The target is a PaaI family thioesterase from Rubrobacter.

Target sequence: MAQEYRTYSPAYCFGCGAENPIGLHLDIEFEEGGVARALFTPQRPHSGYPNMVHGGIVATLLDEVLAQAVYNEREGAVTAKMETTFRRPLEPGETVEVRGWVESIRGRRIVSRGEIRRAEDGALIAEARGVFMSLRGGDTPGQG

Starting antibody Fv, numbered sequentially along each chain: VH: QVQLQQSGTELKKPGASVKISCKATGYTDTSQGTEWIKQRPGHGLEWIGEIALSNGIANYNENFKGKATFTANTSSNTVYMQLSSLTSEDSAVYYCARNGKYSDAYYWGQGTLVTVSA VL: DIVMTQSQKFMSTSVGDRVSVTCKASQNIDDELAWYQEKPGQSPKTLIYSASNRFSGVPDRFTGSASGTDFTLTITNVQSEDLAEYFCQQDDYLPVTFGGGTKLEIK

Structure prediction before any mutation:
């Protein structure tokens, strides 16, 4: 049975926004169980050191899928904390699979997890844990 | 307010299994995890795990993997915990608990006593 | 797993006294700590959540505080109905873990 998933993609979002000329343009799809997923191939402009993707880009990829998985469960949640663990360096040109999912919901507190794996061999590049807090009354961020 | 009603006392023999229910009534947010906690005299409180009704996401304490299995019936707002291969160590009071939608505080069920004896 | 330690298993006090129940986390859990009261024959109930917030209906003589990984439940003007066991609980990381409990007797 197909399930409708809730998404939110502001036009100028650095992660997924279609109109941000310097954005990553992530195309988030949802798997069964509400797992947010995207494929991404970093390019030279995403570099830190030569031939190495900047850790901030890696963190942004994780942040996006964590937040999208949370948004699917709760509108109006904001990031309180994100913990990122970098396991392997990533080179520009290496396609990765980025996944995020909700681990638990306790009152206003939502914990999500995510990981980045190299598409070619499944190697774990990085992983994250995020804590998100629902806004009181279930308010959606940015609404009026 | 959420109210949690658990199934009644169980008397079982070693090797059997038991299935405990926890039904929520009142304001219901099926995305919240319903949690299971074991209490034995002298052993304090142990978190067994949790399951959310709306998506079936379950998390088990490693110490209870293979012992406890969670299921849910979303239409009746009821979660179940099955304990398998019962031993005397499984004799305890078992609580279900759940947060309110906008509350960080637990609402606790009344507890279910399980006694395992030959 | 995060270990929650309540070093005092038993405490005895008198009506009107001030008593402090302590709980130590084995690592940083921010403020993700709750205090529960379990009276004889009753299910646990929440006193404090997020380290220092009183749950609705809890008397203001119950106060939660934190310093690093050390958490304290303070009961002022202790009343006879405070006879109970008190547990701390963290839910920052799974598995959720509880302190071993502190039984408070009222003389």
């Amino acid at each position: 049975m197909a399930q409708e998933y809730r998404t939110y993609s502001p036009a100028y979002c650095f992660g997924c926004g279609a109109e941000n000329p310097i954005g990553l343009h992530l195309d988030i799809e949802f798997e069964e169980g509400g797992v947010a997923r995207a494929l991404f191939t970093p390019q030279r402009p995403h570099s830190g050191y030569p031939n190495m993707v900047h850790g901030g880009i890696v963190a942004t990829l994780l942040d996006e899928v964590l937040a999208q998985a949370v948004y699917n469960e709760r509108e109006g949640a904001v990031t309180a904390k994100m913990e990122t663990t970098f396991r392997r360096p990533l080179e520009p040109g290496e396609t990765v699979e980025v996944r995020g999912w909700v681990e638990s919901i306790r009152g206003r507190r939502i914990v999500s997890r995510g990981e980045i794996r190299r598409a070619e061999d499944g190697a774990l590049i990085a992983e994250a844990r995020g804590v998100f807090m629902s806004l009181r009354g279930g308010d959606t961020p940015g609404q009026g | 307010q959420v109210q949690l009603q658990q199934s009644g006392t169980e008397l079982k023999k070693p090797g059997a299994s038991v299935k405990i229910s926890c039904k929520a009534t009142g304001y219901t947010d099926t995305s919240q995890g319903t949690e299971w906690i074991k209490q034995r005299p002298g052993h304090g409180l142990e978190w067994i795990g949790e399951i959310a009704l709306s998506n079936g996401i379950a998390n088990y304490n490693e110490n209870f993997k293979g012992k406890a299995t969670f299921t849910a019936n979303t239409s009746s707002n009821t979660v179940y915990m099955q304990l398998s291969s019962l031993t005397s160590e499984d004799s305890a009071v078992y609580y279900c608990a759940r947060n309110g939608k906008y509350s960080d505080a637990y609402y606790w069920g009344q507890g279910t006593l399980v006694t395992v004896s030959a | 797993d995060i270990v929650m330690t309540q070093s005092q298993k038993f405490m005895s006090t008198s009506v009107g006294d001030r008593v402090s129940v302590t709980c130590k986390a084995s690592q940083n859990i921010d403020d993700e700590l709750a205090w529960y009261q379990e009276k004889p024959g009753q299910s646990p109930k929440t006193l404090i959540y997020s380290a220092s917030n009183r749950f609705s209906g809890v008397p203001d003589r119950f106060t939660g505080s934190a310093s690093g990984t050390d958490f304290t439940l303070t009961i002022t003007n202790v009343q006879s109905e405070d006879l109970a066991e008190y547990f701390c609980q963290q839910d920052d990381y799974l598995p959720v873990t509880f302190g071993g409990g502190t039984k408070l007797e009222i003389k």

All structures and outcomes here are computed predictions of the binding interface, not measurements.

Q: How does heavy Asp29→Asn/Ser31→Gly, in CDR-H1, compare with the starting design?

A: Predicted binding is greatly reduced, so the start remains the running best. Both original residues hold target Arg74, aspartate by a salt bridge and serine by a hydrogen bond. The mutant cannot be placed reliably, plausibly because it loses both the charge and the hydroxyl.

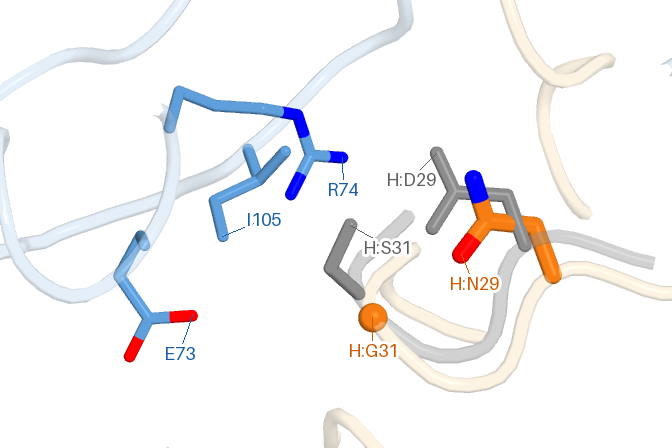
Heavy Asp29→Asn/Ser31→Gly near target Arg74, with old side chains gray, new ones orange and target residues blue. Dashes in these pictures mark polar contacts in a single prediction; the text counts only contacts that most of the models share.

Q: What follows from heavy Asp104→Asn/light Glu32→Asp, in CDR-H3 and CDR-L1?

A: Predicted binding is essentially unchanged, and neither edit is kept. The shorter light-chain acid still pairs with target Arg109. Heavy 104 trades its salt bridge to target Arg108 for packing against Arg106, suggesting that bridge is dispensable.

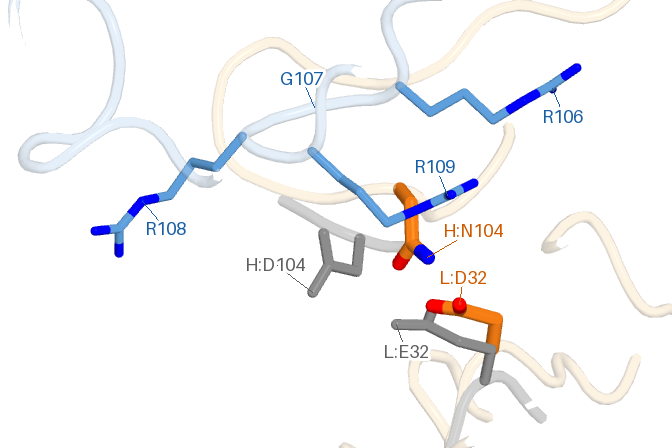
Heavy Asp104→Asn/light Glu32→Asp with target Arg106, Arg108 and Arg109.

Q: How does heavy Asn99→Ser/Asp104→Gln fare in CDR-H3?

A: It ranks higher and becomes the running best. Heavy 99 keeps target Arg106 but releases Gly107, and heavy 104 loses its bridge to target Arg108. The antibody shifts, gaining backbone hydrogen bonds from heavy Thr28 and Asp29 to target Asp139, and from heavy Lys101 to target Arg108. These may explain the gain, though neither edit can be credited alone.

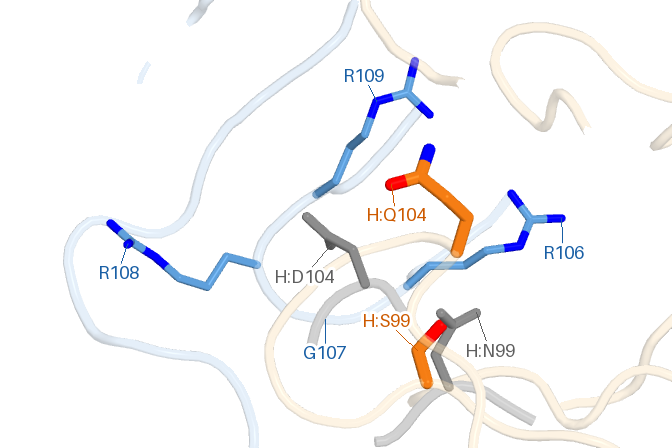
Heavy Asn99→Ser/Asp104→Gln beside target Arg106 through Arg109.

Q: What about heavy Ser99→Asp/Ser103→Gly in the same loop?

A: The calculation strongly disfavors it. Both serines rest against target Arg106, and heavy Ser103 also meets target Arg109. No dependable complex emerges; glycine may loosen the loop, or aspartate may fit poorly.

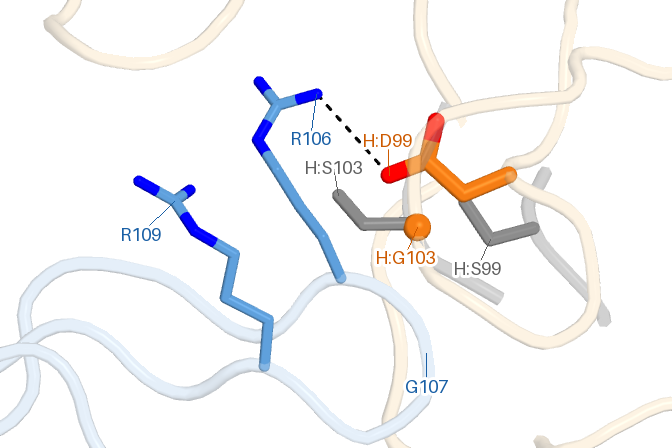
Heavy Ser99→Asp/Ser103→Gly near target Arg106 and Arg109.

Q: What does heavy Tyr102→Arg do in CDR-H3?

A: It ranks about level and is set aside. Tyrosine only grazes target Gly107, and arginine only grazes target Arg108. Heavy Gln104 gains packing against target Arg106 and Arg109, perhaps offsetting lost hydrogen bonds to target Asp139.

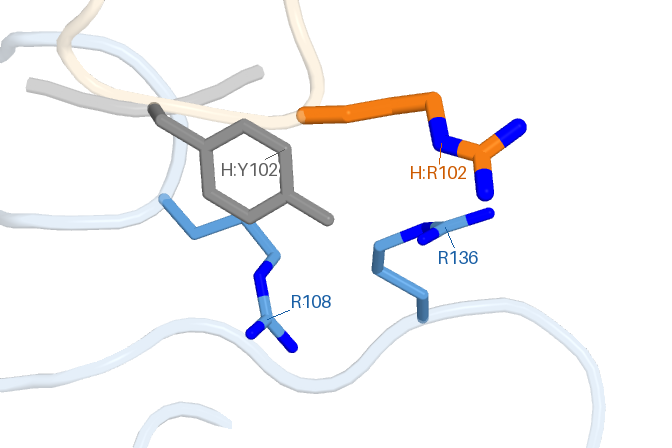
Heavy Tyr102→Arg near target Arg108 and Arg136, with the old binder overlaid on the new pose.

Q: How does heavy Thr28→Phe/light Asp92→Ser, in CDR-H1 and CDR-L3, compare?

A: It comes out far behind in the prediction. Light 92 loses salt bridges to target Arg109 and Arg129, keeping a backbone hydrogen bond to the latter. Heavy 28 lets go of target Asp139, and the antibody shifts. Removing an acid between arginines is a likely cost, though it is not isolated here.

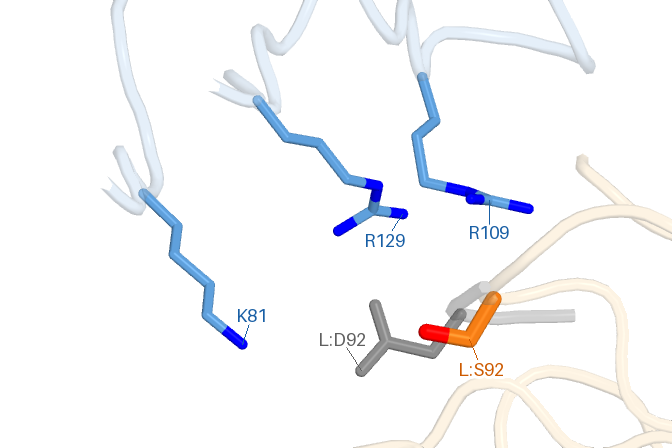
Light Asp92→Ser with target Lys81, Arg109 and Arg129.

Q: What happens with light Asp92→Tyr/Leu94→Asp in CDR-L3?

A: Predicted binding falls sharply, and the docking is uncertain. Tyrosine cannot replace the salt bridges to target Arg109 and Arg129. Light Leu94 lay against target Glu103, which might repel the new aspartate.

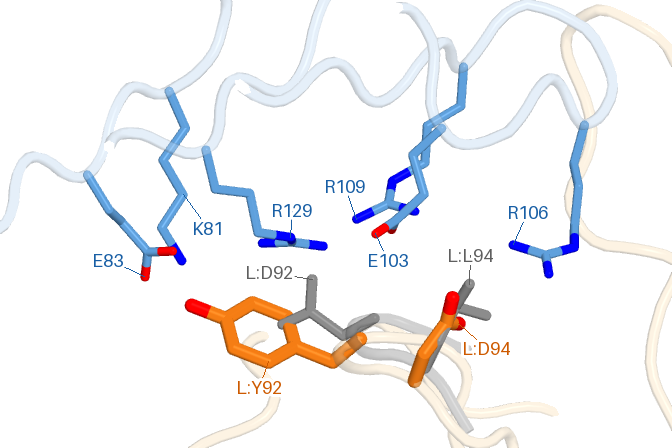
Light Asp92→Tyr/Leu94→Asp overlaid on the earlier pose, near target Glu103, Arg109 and Arg129.

Q: Where does heavy Gln32→Glu/Ser99→Asn, in CDR-H1 and CDR-H3, rank?

A: It roughly ties with the running best, which stays. Heavy 32 keeps its hydrogen bond to the target Gly107 backbone and adds a salt bridge to Arg74, while heavy 99 still meets target Arg106. A shift costs hydrogen bonds to target Ile105 and Asp139, possibly cancelling the gain.

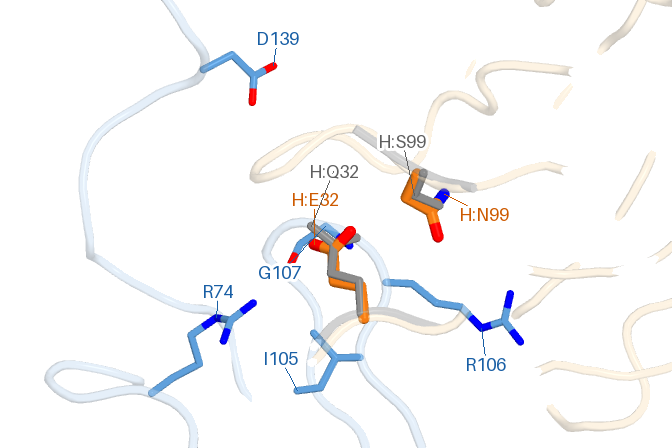
Heavy Gln32→Glu/Ser99→Asn with target Arg74, Arg106 and Gly107.

Q: What is expected of heavy Glu35→Gln/light Leu94→Trp, in CDR-H1 and CDR-L3?

A: It is expected to hurt badly. Heavy 35 loses the charge that paired with target Arg106, and a bulky ring replaces the leucine beside target Glu103. Either could be responsible, and the modelled complex is too uncertain to say.

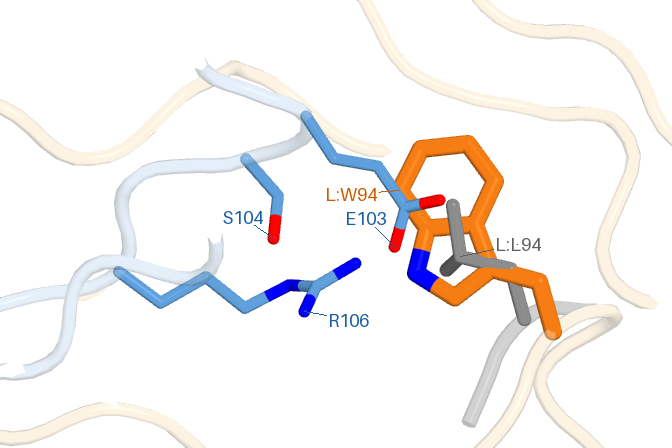
Light Leu94→Trp overlaid on the earlier pose, near target Glu103 and Arg106.

Q: How does heavy Ile57→Arg fare in CDR-H2?

A: Predicted binding is improved, and the edit is carried forward. Isoleucine packed against target Val102. Arginine preserves that contact, reaches target Ile105 and forms a salt bridge with Glu73. Its long stem and positive tip appear to suit a hydrophobic patch bordered by an acid.

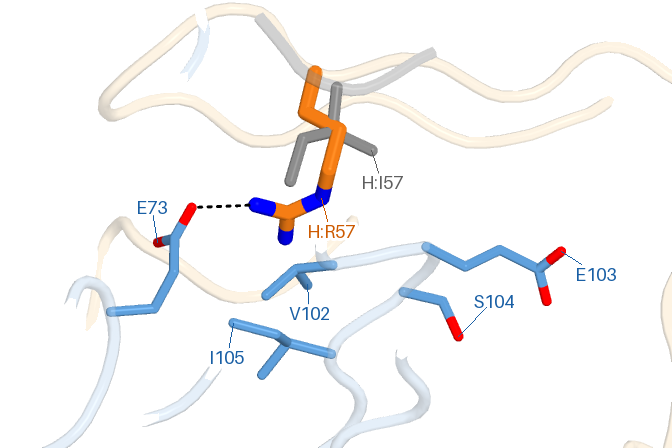
Heavy Ile57→Arg with target Glu73, Val102 and Ile105.

Q: What does heavy Ser103→Tyr do in CDR-H3?

A: The mutant ranks far lower and has no trustworthy placement. Serine sat against target Arg109, in a space probably too tight for an aromatic ring without rearrangement.

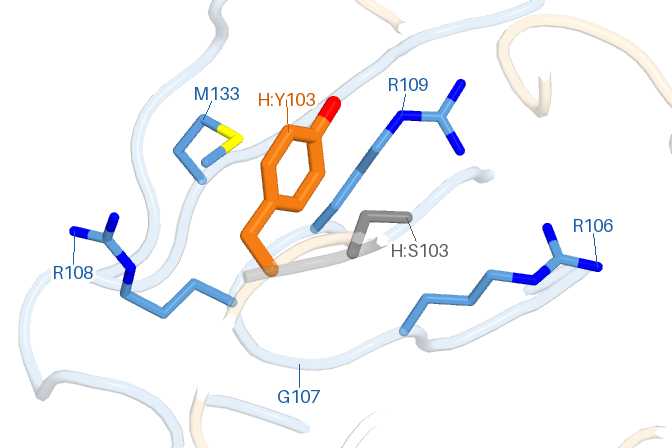
Heavy Ser103→Tyr near target Arg106, Arg109 and Met133.

Q: What about heavy Gly26→Ile/light Tyr93→Pro, in CDR-H1 and CDR-L3?

A: Predicted binding is reduced. Heavy 26 loses only glancing contacts, but light 93 gives up a hydrogen bond to target Glu83 and packing against Arg129. Neighboring light Asp91 and Asp92 lose backbone hydrogen bonds to the target, suggesting that proline distorts the loop.

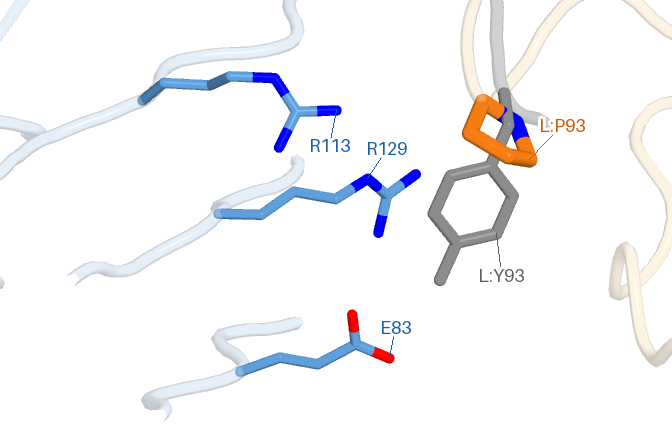
Light Tyr93→Pro with target Glu83, Arg113 and Arg129.

Q: How does heavy Glu50→Gln, in CDR-H2, compare?

A: The calculation finds little difference, and glutamate stays. A salt bridge to target Arg106 gives way to faint contacts, perhaps tolerated because heavy Glu35 still pairs with that arginine.

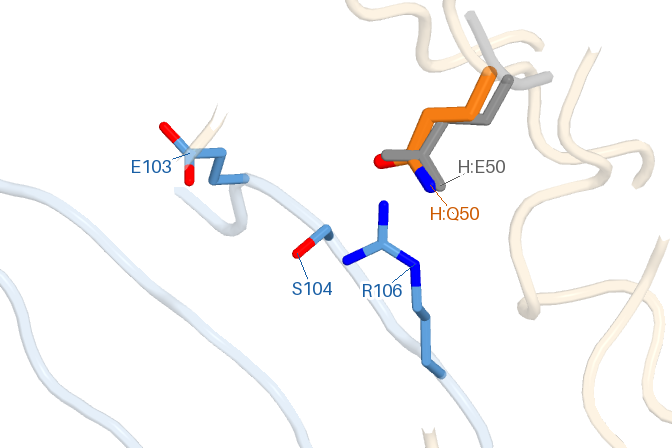
Heavy Glu50→Gln near target Glu103, Ser104 and Arg106.

Q: What follows from heavy Tyr102→Asp/Tyr106→Lys in CDR-H3?

A: It comes out ahead in the prediction and becomes the running best. Heavy 102 still only skims the target, now also near Arg108, which may suit an acid. Heavy 106, once brushing target Arg106, now puts a like charge beside it. Heavy Glu35 and Arg57 gain packing against target Arg106 and Glu103 respectively, but the contacts do not clearly explain the result.

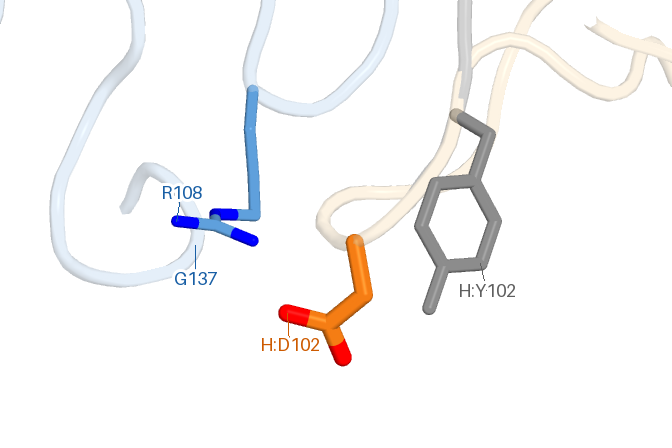
Heavy Tyr102→Asp near target Arg108 and Gly137, with the old binder overlaid on the new pose.

Q: Where does heavy Glu50→Tyr/Ser103→Trp, in CDR-H2 and CDR-H3, rank?

A: It ranks much lower. Tyrosine exchanges the bridge to target Arg106 for contacts with Ser104 and Ile105. Tryptophan presses against target Arg106, Arg109 and Met133, where serine made little contact. Heavy Gln32, Glu35 and Arg57 all lose interactions, so the bulk may disturb the surrounding fit.

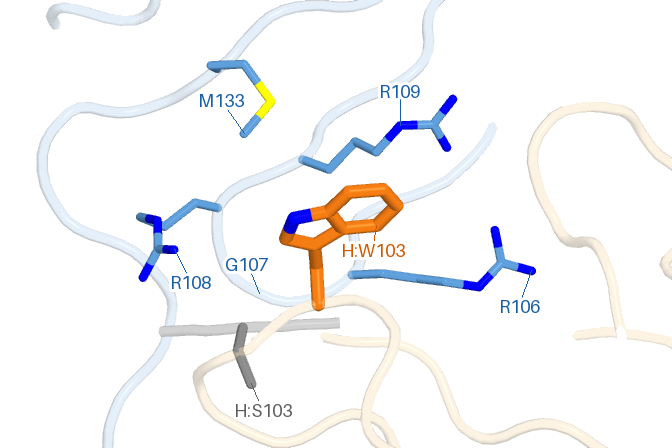
Heavy Ser103→Trp with target Arg106, Arg109 and Met133.

Q: What does heavy Ser31→Ala do in CDR-H1?

A: Predicted binding is about the same, and serine is retained. Its hydrogen bond to target Arg74 seems expendable. This hints that the first mutant suffered from losing heavy Asp29 or from glycine's flexibility.

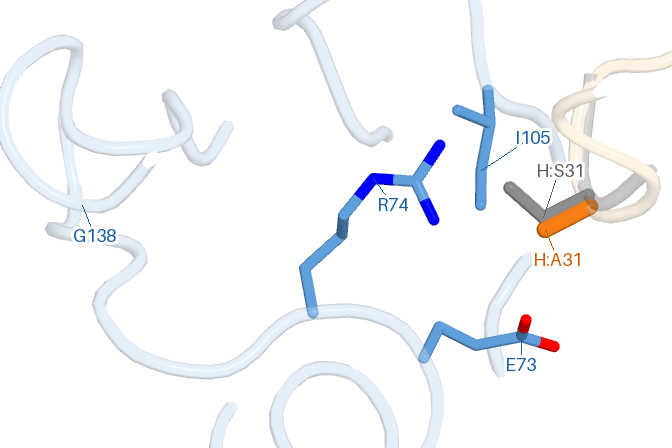
Heavy Ser31→Ala near target Glu73, Arg74 and Ile105.

Q: How does heavy Glu50→Trp/Lys101→Gln, in CDR-H2 and CDR-H3, fare?

A: It is strongly disfavored by the calculation. Tryptophan replaces the bridge to target Arg106 with packing along Glu103 to Ile105, apparently displacing heavy Arg57, which loses contacts there. Heavy 101 also loosens against target Gly137, so the cause may be shared.

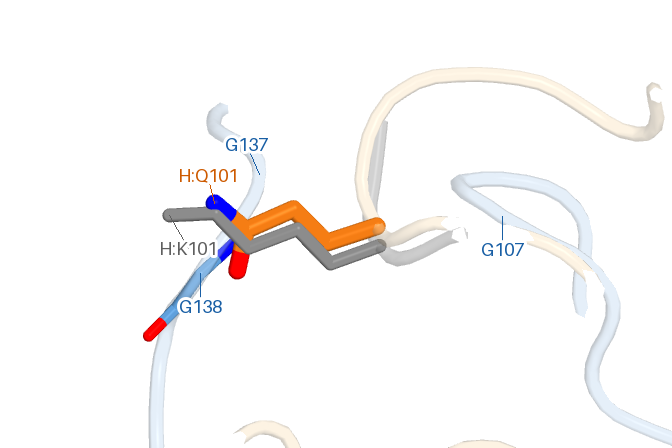
Heavy Lys101→Gln near target Gly107, Gly137 and Gly138.

The overall best carries heavy Ile57→Arg/Asn99→Ser/Tyr102→Asp/Asp104→Gln/Tyr106→Lys and an unchanged light chain. It ranks far above the start, with a confidently predicted interface.

Final sequence: VH: QVQLQQSGTELKKPGASVKISCKATGYTDTSQGTEWIKQRPGHGLEWIGEIALSNGRANYNENFKGKATFTANTSSNTVYMQLSSLTSEDSAVYYCARSGKDSQAKYWGQGTLVTVSA VL: DIVMTQSQKFMSTSVGDRVSVTCKASQNIDDELAWYQEKPGQSPKTLIYSASNRFSGVPDRFTGSASGTDFTLTITNVQSEDLAEYFCQQDDYLPVTFGGGTKLEIK

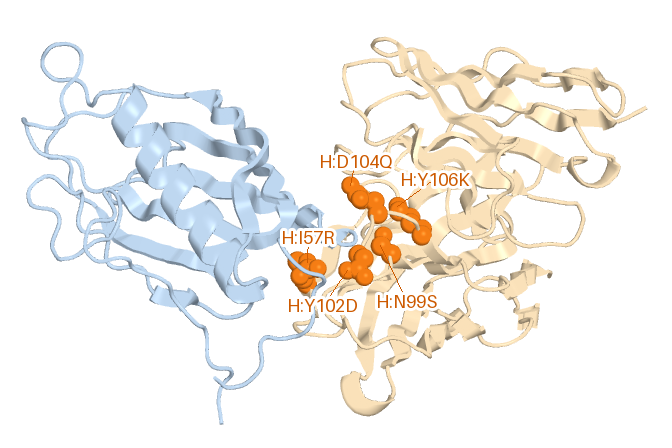
The final complex, with the target pale blue, the binder pale orange and changed side chains as orange spheres.

The predictions favor a binder that meets this target's basic residues with acids: heavy Asp29 for Arg74, heavy Glu35 and light Asp91 for Arg106, light Asp30 for Lys81, light Glu32 for Arg109, and light Asp92 for Arg109 and Arg129. Not every acid is needed, since heavy 50 and 104 tolerate neutral amides. Near target Glu73 and Val102, they favor arginine at heavy 57, the only gain traced to a single edit. In heavy CDR-H3, Ser99 with Gln104 and Asp102 with Lys106 are favored as pairs.

The predictions also favor keeping a small serine at heavy 103, tyrosine at light 93 and leucine at light 94. They argue against aromatic bulk at heavy 103 and, on evidence from paired edits only, against large rings at heavy 50, proline at light 93, and removing the acids at heavy 29, heavy 35 or light 92.